Target, 50S ribosomal protein L7ae from Clostridia: MGRPEKNNFSILGLCMRAGKLVTGAQAVEKSIKHGEGVLALIDAAASDGTKKAIHDACEYMQIEYAVLPEGALSRETGKANRMAAAVTDASFAKAIKKCLEQTKQSDTIEGCI
Starting binder, a small helical protein: GRSRNDREMFEHAEATFRQVRLRGLSAARRIFRNALRHPSGAFSSRMRELIARFDAVLARKGRPGREDPRILRELERILREMRRFIRRQ

The predicted pose of the binder on its target:
């Protein structure tokens, strides 16, 4: 009974170790505006100001974004209080989007992906 | 002024070029033309020429991940011309 937990975002740690993940709200906004990002990730607990800044940058650069469960980004990267990330590699972005689709099918995630 | 607009547009062109490699010419061109629709003032005549050349190269056919190297080199050349121009201001 019940569905398996689908909050396995271990790929984010791999992405970071490969040098393909930018973390931190200000760094992420800058990275997106510089054209380095292909996917933005926002912690569900991020402030409205952070969410708006990243959303606006994504809209301007026409970058997809997704909302991660609270704490997932910090847990998988080992960096405290990370409210946003940008994926800077197309292959990792594709894999991460697939992970998000699987979570959406087994849990409630309402993002623009 | 024009010099600030020129610098901002050069930064947008650089960001656009990075997106060519990640998502292809069509997506990059949409981003580039979106930046052109946001009036912030006039560009210098040299920057307008370079913008037009950059846009024309972006208009060529391409798909993500398999862009013609000649197109990428041409975009890079135009970016170098933009950078040189910006540095002289």
């Amino acid at each position: 009974m019940g569905r398996p937990e689908k909050n396995n975002f271990s790929i984010l740690g791999l992405c970071m170790r490969a040098g393909k993940l930018v973390t931190g709200a200000q760094a992420v906004e800058k990275s997106i505006k510089h054209g380095e990002g292909v996917l933005a990730l926002i912690d569900a607990a991020a402030s409205d100001g952070t969410k708006k800044a990243i959303h606006d940058a994504c809209e301007y650069m026409q970058i997809e974004y997704a909302v991660l469960p609270e704490g997932a980004l910090s847990r998988e990267t080992g960096k405290a209080n990370r409210m946003a990330a940008a994926v800077t590699d197309a292959s990792f972005a594709k894999a991460i989007k697939k992970c998000l689709e699987q979570t959406k099918q087994s849990d409630t995630i309402e993002g623009c992906i | 002024g024009r010099s600030r607009n020129d610098r901002e547009m050069f930064e947008h062109a650089e960001a656009t070029f990075r997106q060519v490699r990640l998502r292809g010419l069509s997506a990059a061109r949409r981003i580039f033309r979106n930046a052109l629709r946001h009036p912030s003032g006039a560009f210098s005549s040299r920057m307008r020429e370079l913008i037009a050349r950059f846009d024309a190269v972006l208009a060529r056919k391409g798909r993500p991940g398999r862009e013609d190297p000649r197109i990428l080199r041409e975009l890079e050349r135009i970016l170098r011309e933009m950078r040189r121009f910006i540095r002289r201001q």

Every structure and every verdict below comes from a computed model of the interface, not from a measurement.

### Trial 1: A15, R18, R30 and I31

The first variant carries four mutations: A to F at position 15, R to G at position 18, R to Y at position 30 and I to V at position 31. On the binder's helix 1, A15 packs against the target's H34 and M61, while R18 hydrogen-bonds to the backbone of H34 and lies against G35. On helix 2, I31 packs on M61 and Q62, and R30 just grazes Q62.

Checked in silico, the combination looks like a large binder downgrade, and the starting design remains the working design. The model no longer places the binder reliably, so there are no new contacts to read. One likely factor is size: phenylalanine is much bulkier than the alanine it replaces against H34 and M61. The four changes are not separated, however.

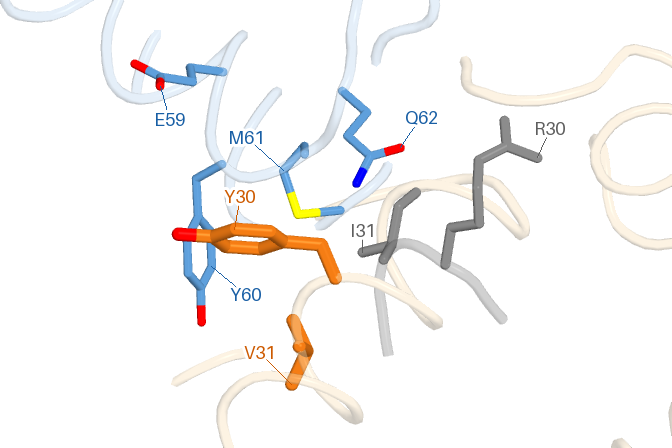
Close-up of R30Y and I31V, with the variant laid onto the earlier design's pose; old side chains are gray, new ones orange, and the target's E59, Y60, M61 and Q62 blue. Throughout, dashed lines are the polar contacts of just the one model drawn; the discussion ignores those that don't recur across predictions.

### Trial 2: D6, A35 and G62

The next variant combines D to N at position 6, A to Q at position 35 and G to S at position 62. Only A35, on helix 2, is near the target, lightly brushing Y60. D6 on helix 1 and G62 in a loop have no lasting contact with it.

As for these three together, the binder ends up binding better, by prediction, and all three mutations enter the working design. Q35 now packs on the target's Y60. A longer side chain offers more surface to that ring, which may contribute, but the other two mutations could matter as well.

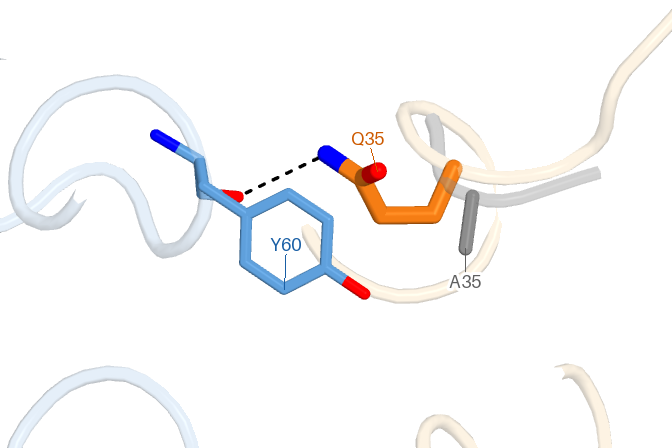
Close-up of A35Q beside the target's Y60.

### Trial 3: T16, S26, G65 and E74

Here the mutations are T to V at position 16, S to A at position 26, G to S at position 65 and E to A at position 74. They are spread over helix 1, helix 2, a loop and helix 4, and none of the original residues holds a steady contact with the target.

With these four, the binder likely ranks above the working design, so all of them are carried forward. The new residues do not touch the target either. The contacts therefore cannot explain the predicted gain; an effect on the binder's own fold is possible, but unproven.

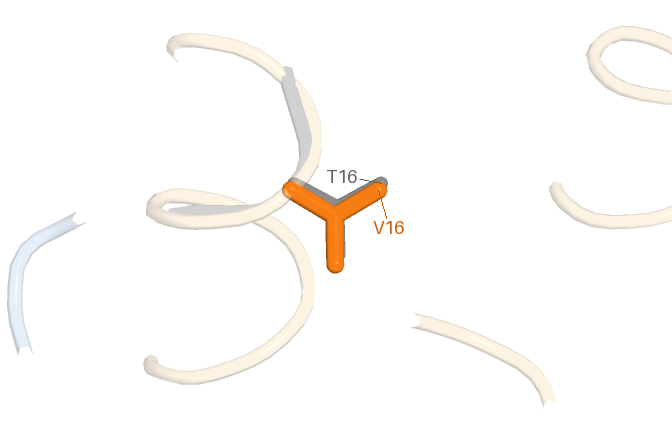
Close-up of T16V, with no target residue close enough to be drawn.

### Trial 4: H12, F85 and I86

This variant has H to D at position 12, F to L at position 85 and I to V at position 86. H12, on helix 1, both hydrogen-bonds to the target's Y60 and packs against its ring. F85 and I86 sit on helix 4, away from the target.

On the binder, these mutations leave predicted binding down against the working design, which stays unchanged. D12 keeps a hydrogen bond to Y60 but loses the packing. Aspartate is smaller than histidine and has no ring, which may be why, though the helix 4 changes could also contribute.

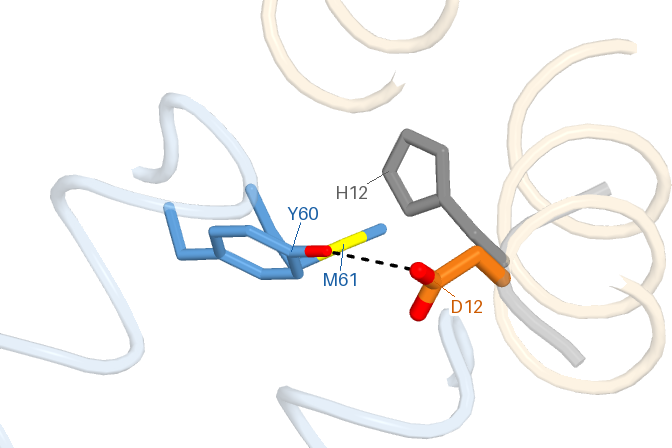
Close-up of H12D with the target's Y60 and M61.

### Trial 5: H12, I31 and N34

Position 12 is tested again, now H to Y, alongside I to S at position 31 and N to L at position 34. In the working design H12 bonds to and packs on Y60, I31 covers M61 and Q62, and N34 lies at the edge of Y60 and Q62.

Checked in silico, the trio looks like a binder downgrade, and it is not kept. Y12 packs on Y60 and M61 but makes no hydrogen bond. S31 only skims Q62, and L34 has no steady contact. Elsewhere, R23 loses its bonds to the backbone of M61 and Q62, and Q35 lets go of Y60. Serine's small, polar side chain is probably a poor substitute for isoleucine's greasy one beside M61.

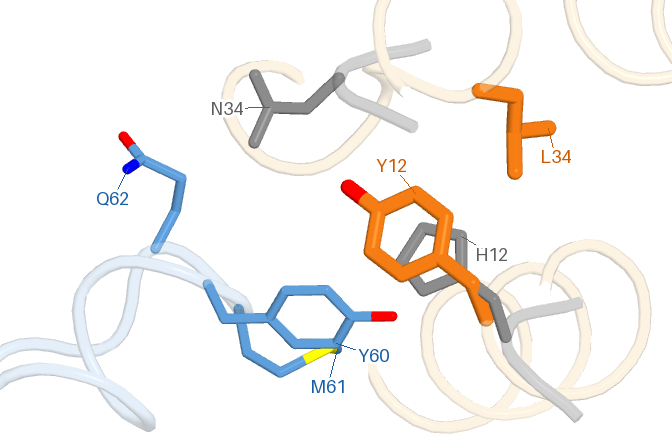
Close-up of H12Y and N34L with the target's Y60, M61 and Q62.

### Trial 6: P39, S65, E67 and I86

The mutations are P to H at position 39, S to G at position 65, E to R at position 67 and I to V at position 86. The first three are in loops and the last is on helix 4. None of the original residues has a steady contact with the target.

As for this set, the binder ends up binding worse, again by prediction, and the working design stands. The new residues make no steady contacts, yet H12 loses its hydrogen bond to Y60 and A15 its packing on M61. The damage appears at a distance, and the contacts do not say which mutation causes it.

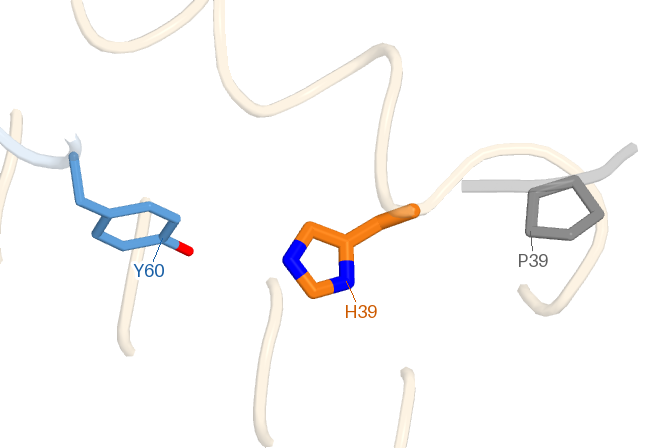
Close-up of P39H near the target's Y60, with the old binder laid onto the new pose.

### Trial 7: H12, Q35 and E67

This variant pairs H to D at position 12 with Q to A at position 35 and E to Q at position 67. H12 and Q35 both pack on the target's Y60, with H12 also bonding to it. E67, in a loop, touches nothing on the target.

With these changes, the binder likely ranks far below the working design, which is retained. D12 keeps its bond to Y60 without the packing, and A35 makes only slight contact. Yet N34 gains a hydrogen bond to the backbone of Y60, and H38 now packs on that ring. Less side-chain cover on Y60 from positions 12 and 35 may hurt, but the mixed contacts do not account for so large a drop.

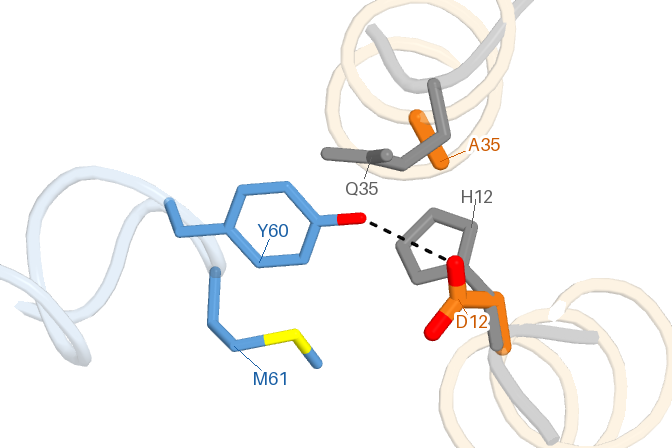
Close-up of H12D and Q35A with the target's Y60 and M61.

### Trial 8: H12, R18, Q19 and Q35

Four contact residues change: H to D at position 12, R to H at position 18, Q to R at position 19 and Q to I at position 35. H12 and Q35 attend to Y60. R18 bonds to the backbone of H34, and its neighbor Q19 bonds to the backbone of G35 and G37 while packing on G35.

On the binder, this set leaves predicted binding far down, so nothing is carried forward. The model gives no dependable placement. Replacing neutral glutamine with larger, charged arginine may disturb the fit at the glycines, but three other contacts change too.

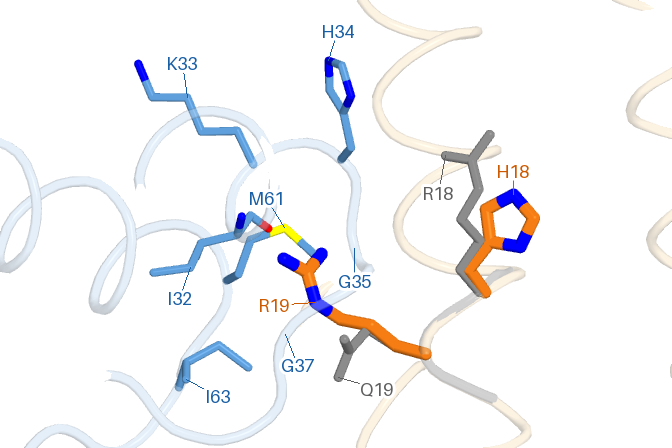
Close-up of Q19R and R18H, with the variant laid onto the earlier design's pose and the target's I32, K33, H34, G35, G37, M61 and I63 drawn.

### Trial 9: Q19, R23 and I31

Now the mutations are Q to H at position 19, R to V at position 23 and I to W at position 31. Q19 holds the backbone of G35 and G37. R23 packs on V38 and bonds to the backbone of M61 and Q62, the two residues that I31 covers.

Checked in silico, this looks like a severe binder downgrade, and the working design is unchanged. No trustworthy interface survives. Valine cannot make the side-chain hydrogen bonds that arginine makes, a likely part of the loss.

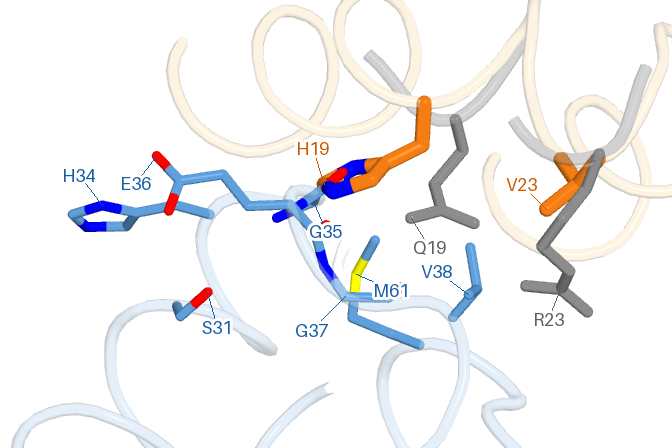
Close-up of Q19H and R23V, with the variant laid onto the earlier design's pose and the target's S31, H34, G35, E36, G37, V38 and M61 drawn.

### Trial 10: R18, Q19, L22 and I31

This variant has R to E at position 18, Q to H at position 19, L to T at position 22 and I to M at position 31. R18 and Q19 bond to the backbone of the target's 34–37 stretch, L22 packs on E36 and V38, and I31 covers M61 and Q62.

As for the four together, the binder ends up binding far worse in the prediction, and none is kept. Its position on the target becomes uncertain. Glutamate reverses the charge of R18, which plausibly removes a favorable interaction, though the test does not isolate it.

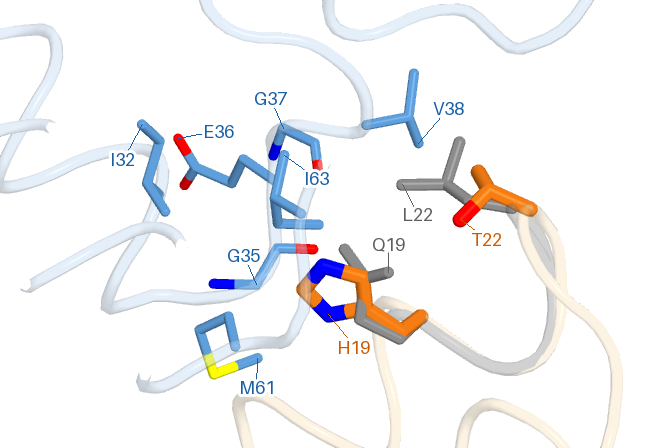
Close-up of Q19H and L22T, with the variant laid onto the earlier design's pose and the target's I32, G35, E36, G37, V38, M61 and I63 drawn.

### Trial 11: A15, L22 and N34

The mutations are A to L at position 15, L to P at position 22 and N to I at position 34. A15 packs on H34 and M61, L22 on E36 and V38, and N34 lies lightly against Y60 and Q62.

With this trio, the binder likely ranks far below the working design, which continues as before. The modeled complex is too uncertain to interpret. Proline tends to break helices, and position 22 lies within helix 1, so a disturbed helix is a reasonable suspicion.

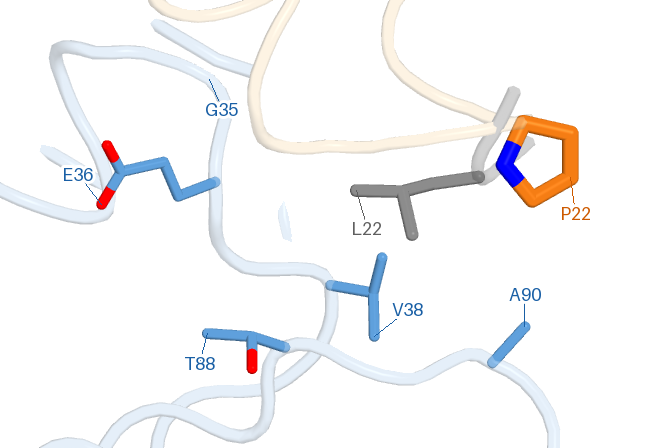
Close-up of L22P, with the variant laid onto the earlier design's pose and the target's G35, E36, V38, T88 and A90 drawn.

### Trial 12: Q19, R30 and I31

Here Q goes to L at position 19, R to F at position 30 and I to L at position 31. Q19 bonds to the backbone of G35 and G37. R30 now uses its own backbone to bond to Q62, and I31 packs on M61 and Q62.

On the binder, the three leave predicted binding far down, and they are dropped. No confident contacts remain. Leucine cannot hydrogen-bond through its side chain as glutamine does, which probably hurts at position 19.

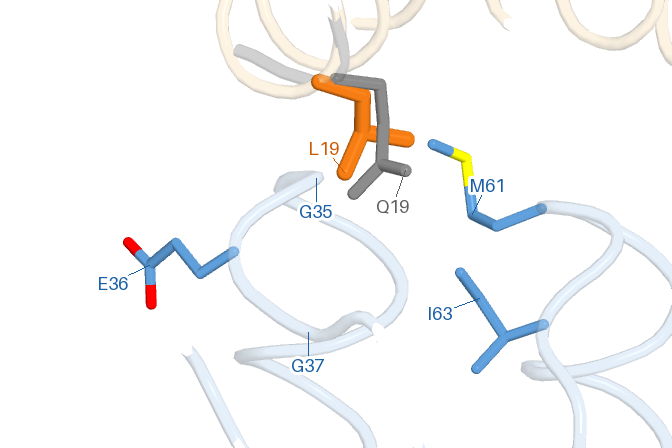
Close-up of Q19L, with the variant laid onto the earlier design's pose and the target's G35, E36, G37, M61 and I63 drawn.

### Trial 13: R4, L22 and I31

This variant combines R to P at position 4, L to R at position 22 and I to A at position 31. R4 is clear of the target, L22 packs on E36 and V38, and I31 packs on M61 and Q62.

Checked in silico, the set looks like a wash, and the working design is kept. R22 still packs on E36 and V38 and adds hydrogen bonds to the backbone of E36 and T88. A31 holds M61 but not Q62. Q19 also reaches M61, while N34 bonds to the backbone of E59 and packs on Q62. Arginine's long, polar side chain may offset what the smaller alanine gives up.

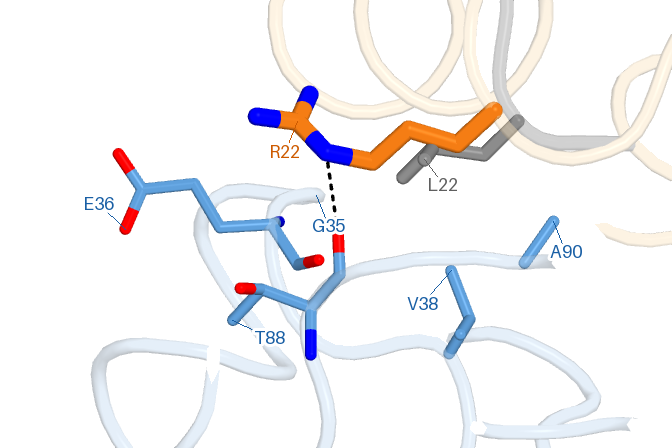
Close-up of L22R with the target's G35, E36, V38, T88 and A90.

### Trial 14: R18, Q19 and R30

The mutations are R to K at position 18, Q to E at position 19 and R to P at position 30. R18 and Q19 bond to the backbone of H34, G35 and G37, and R30's backbone bonds to Q62.

As for this combination, the binder ends up binding far worse, as modeled, and the working design remains. The interface cannot be placed with confidence. Lysine preserves the positive charge at 18, so charge there is not enough to rescue this set; the negative charge at 19 or the proline in helix 2 may be to blame.

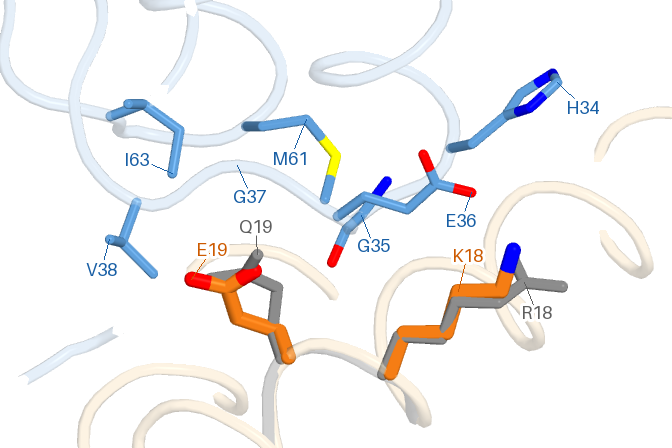
Close-up of Q19E and R18K, with the variant laid onto the earlier design's pose and the target's H34, G35, E36, G37, V38, M61 and I63 drawn.

### Trial 15: N6, H12, Q19 and S62

Two mutations restore starting residues, N to D at position 6 and S to G at position 62. The others are H to A at position 12 and Q to R at position 19. N6 and S62 do not touch the target; H12 bonds to and packs on Y60, and Q19 grips G35 and G37.

With all four, the binder likely ranks far below the working design, so none is adopted. Again no reliable pose emerges. Alanine removes both the ring and the hydrogen-bonding group of H12, a plausible loss at Y60, but Q19R comes with it.

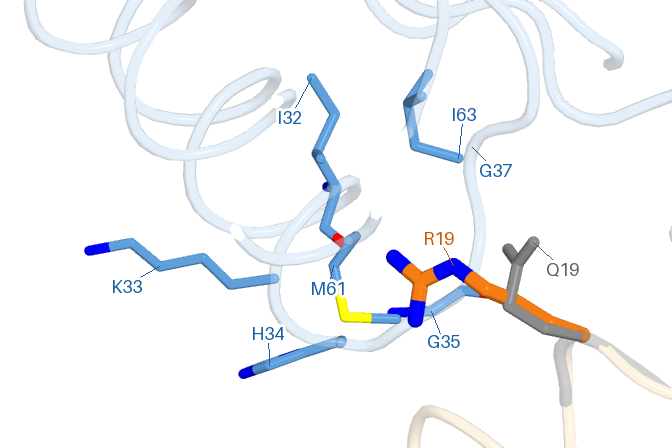
Close-up of Q19R, with the variant laid onto the earlier design's pose and the target's I32, K33, H34, G35, G37, M61 and I63 drawn.

### Trial 16: H12, P39 and I86

This variant brings together H to D at position 12, P to H at position 39 and I to V at position 86. H12 bonds to and packs on Y60, while P39 and I86 have no steady target contact.

On the binder, the trio puts predicted binding up against the working design, and all three mutations are carried forward. D12 both bonds to and packs on Y60, and H39 comes just within reach of it. N34 gains a bond to the backbone of Y60, and H38 packs on the ring. This fuller polar and packing contact around Y60 may help, but trial 7 shows similar gains at N34 and H38 without a better result.

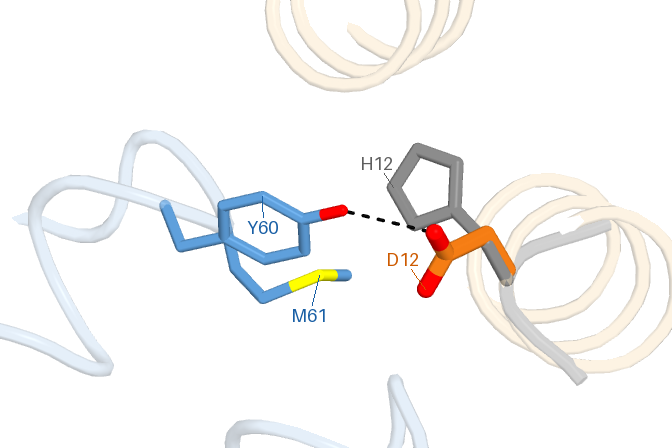
Close-up of H12D with the target's Y60 and M61.

### Trial 17: R18, Q19 and I31

The mutations are R to Y at position 18, Q to V at position 19 and I to S at position 31. R18 and Q19 keep their bonds to the backbone of H34, G35 and G37; I31 now packs on M61 alone.

Checked in silico, they look like a drastic binder downgrade, and the working design is untouched. The binder has no settled place on the target. Valine lacks the polar group that lets Q19 hydrogen-bond, a probable contributor.

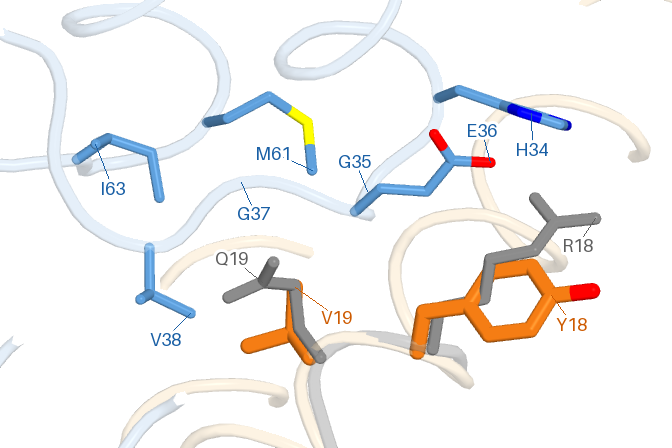
Close-up of R18Y and Q19V, with the variant laid onto the earlier design's pose and the target's H34, G35, E36, G37, V38, M61 and I63 drawn.

### Trial 18: R2, Q35, S45 and E76

Here R goes to P at position 2, Q to A at position 35, S to P at position 45 and E to R at position 76. Only Q35 meets the target, packing on Y60.

As for this set, the binder is expected to bind about as well as before, and the working design stays. A35 still packs on Y60, and the other new residues remain clear of the target. Even a small side chain can evidently keep some contact here in the model, so glutamine's extra length may not be essential in this setting.

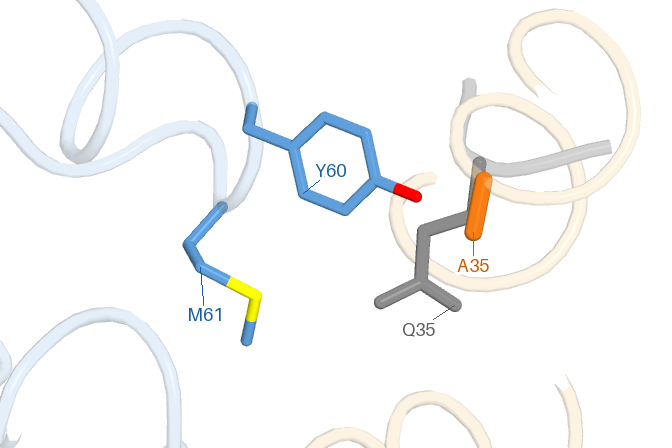
Close-up of Q35A with the target's Y60 and M61.

### The final design

The best design overall is the one from trial 16, which includes the mutations kept from trials 2 and 3. It is predicted to be far better than the start, with a confident modeled interface.

Final binder: GRSRNNREMFEDAEAVFRQVRLRGLAAARRIFRNQLRHHSGAFSSRMRELIARFDAVLARKSRPSREDPRILRALERILREMRRFVRRQ

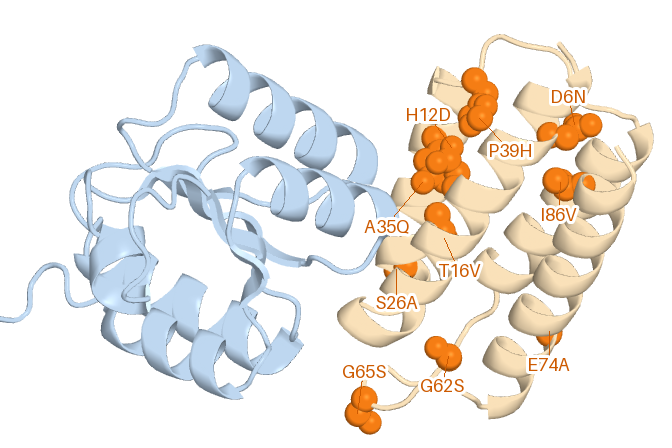
The whole final complex, with the target pale blue, the binder pale orange and the side chains that differ from the start shown as orange spheres.

### What this target wants from a binder

The predictions favor a helix 1 that reads the target's exposed backbone. Keep R18 for H34, Q19 for G35 and G37, and R23 for M61 and Q62. Every set that changes one of these is predicted to be far worse, including histidine, arginine, leucine, glutamate and valine at 19. Because other mutations always came along, the cost of each single change remains unknown.

Around M61, they favor small A15 and greasy I31. Both larger residues tried at 15 fall in failed sets. Position 31 is less clear: alanine is tolerated alongside L22R, while serine appears only in losing sets. At 22, leucine suits E36 and V38, and arginine can also work; threonine and proline appear only in failures.

Y60 wants a mix of packing and hydrogen bonding, from positions 12, 34, 35 and 38. Aspartate at 12 depends on its companions: it loses in three sets and wins with P39H and I86V, so it is best judged in context. Glutamine at 35 is reasonable but not clearly required.

Finally, avoid treating residues away from the target as neutral. Some sets of them help and others hurt, for reasons the contacts do not show.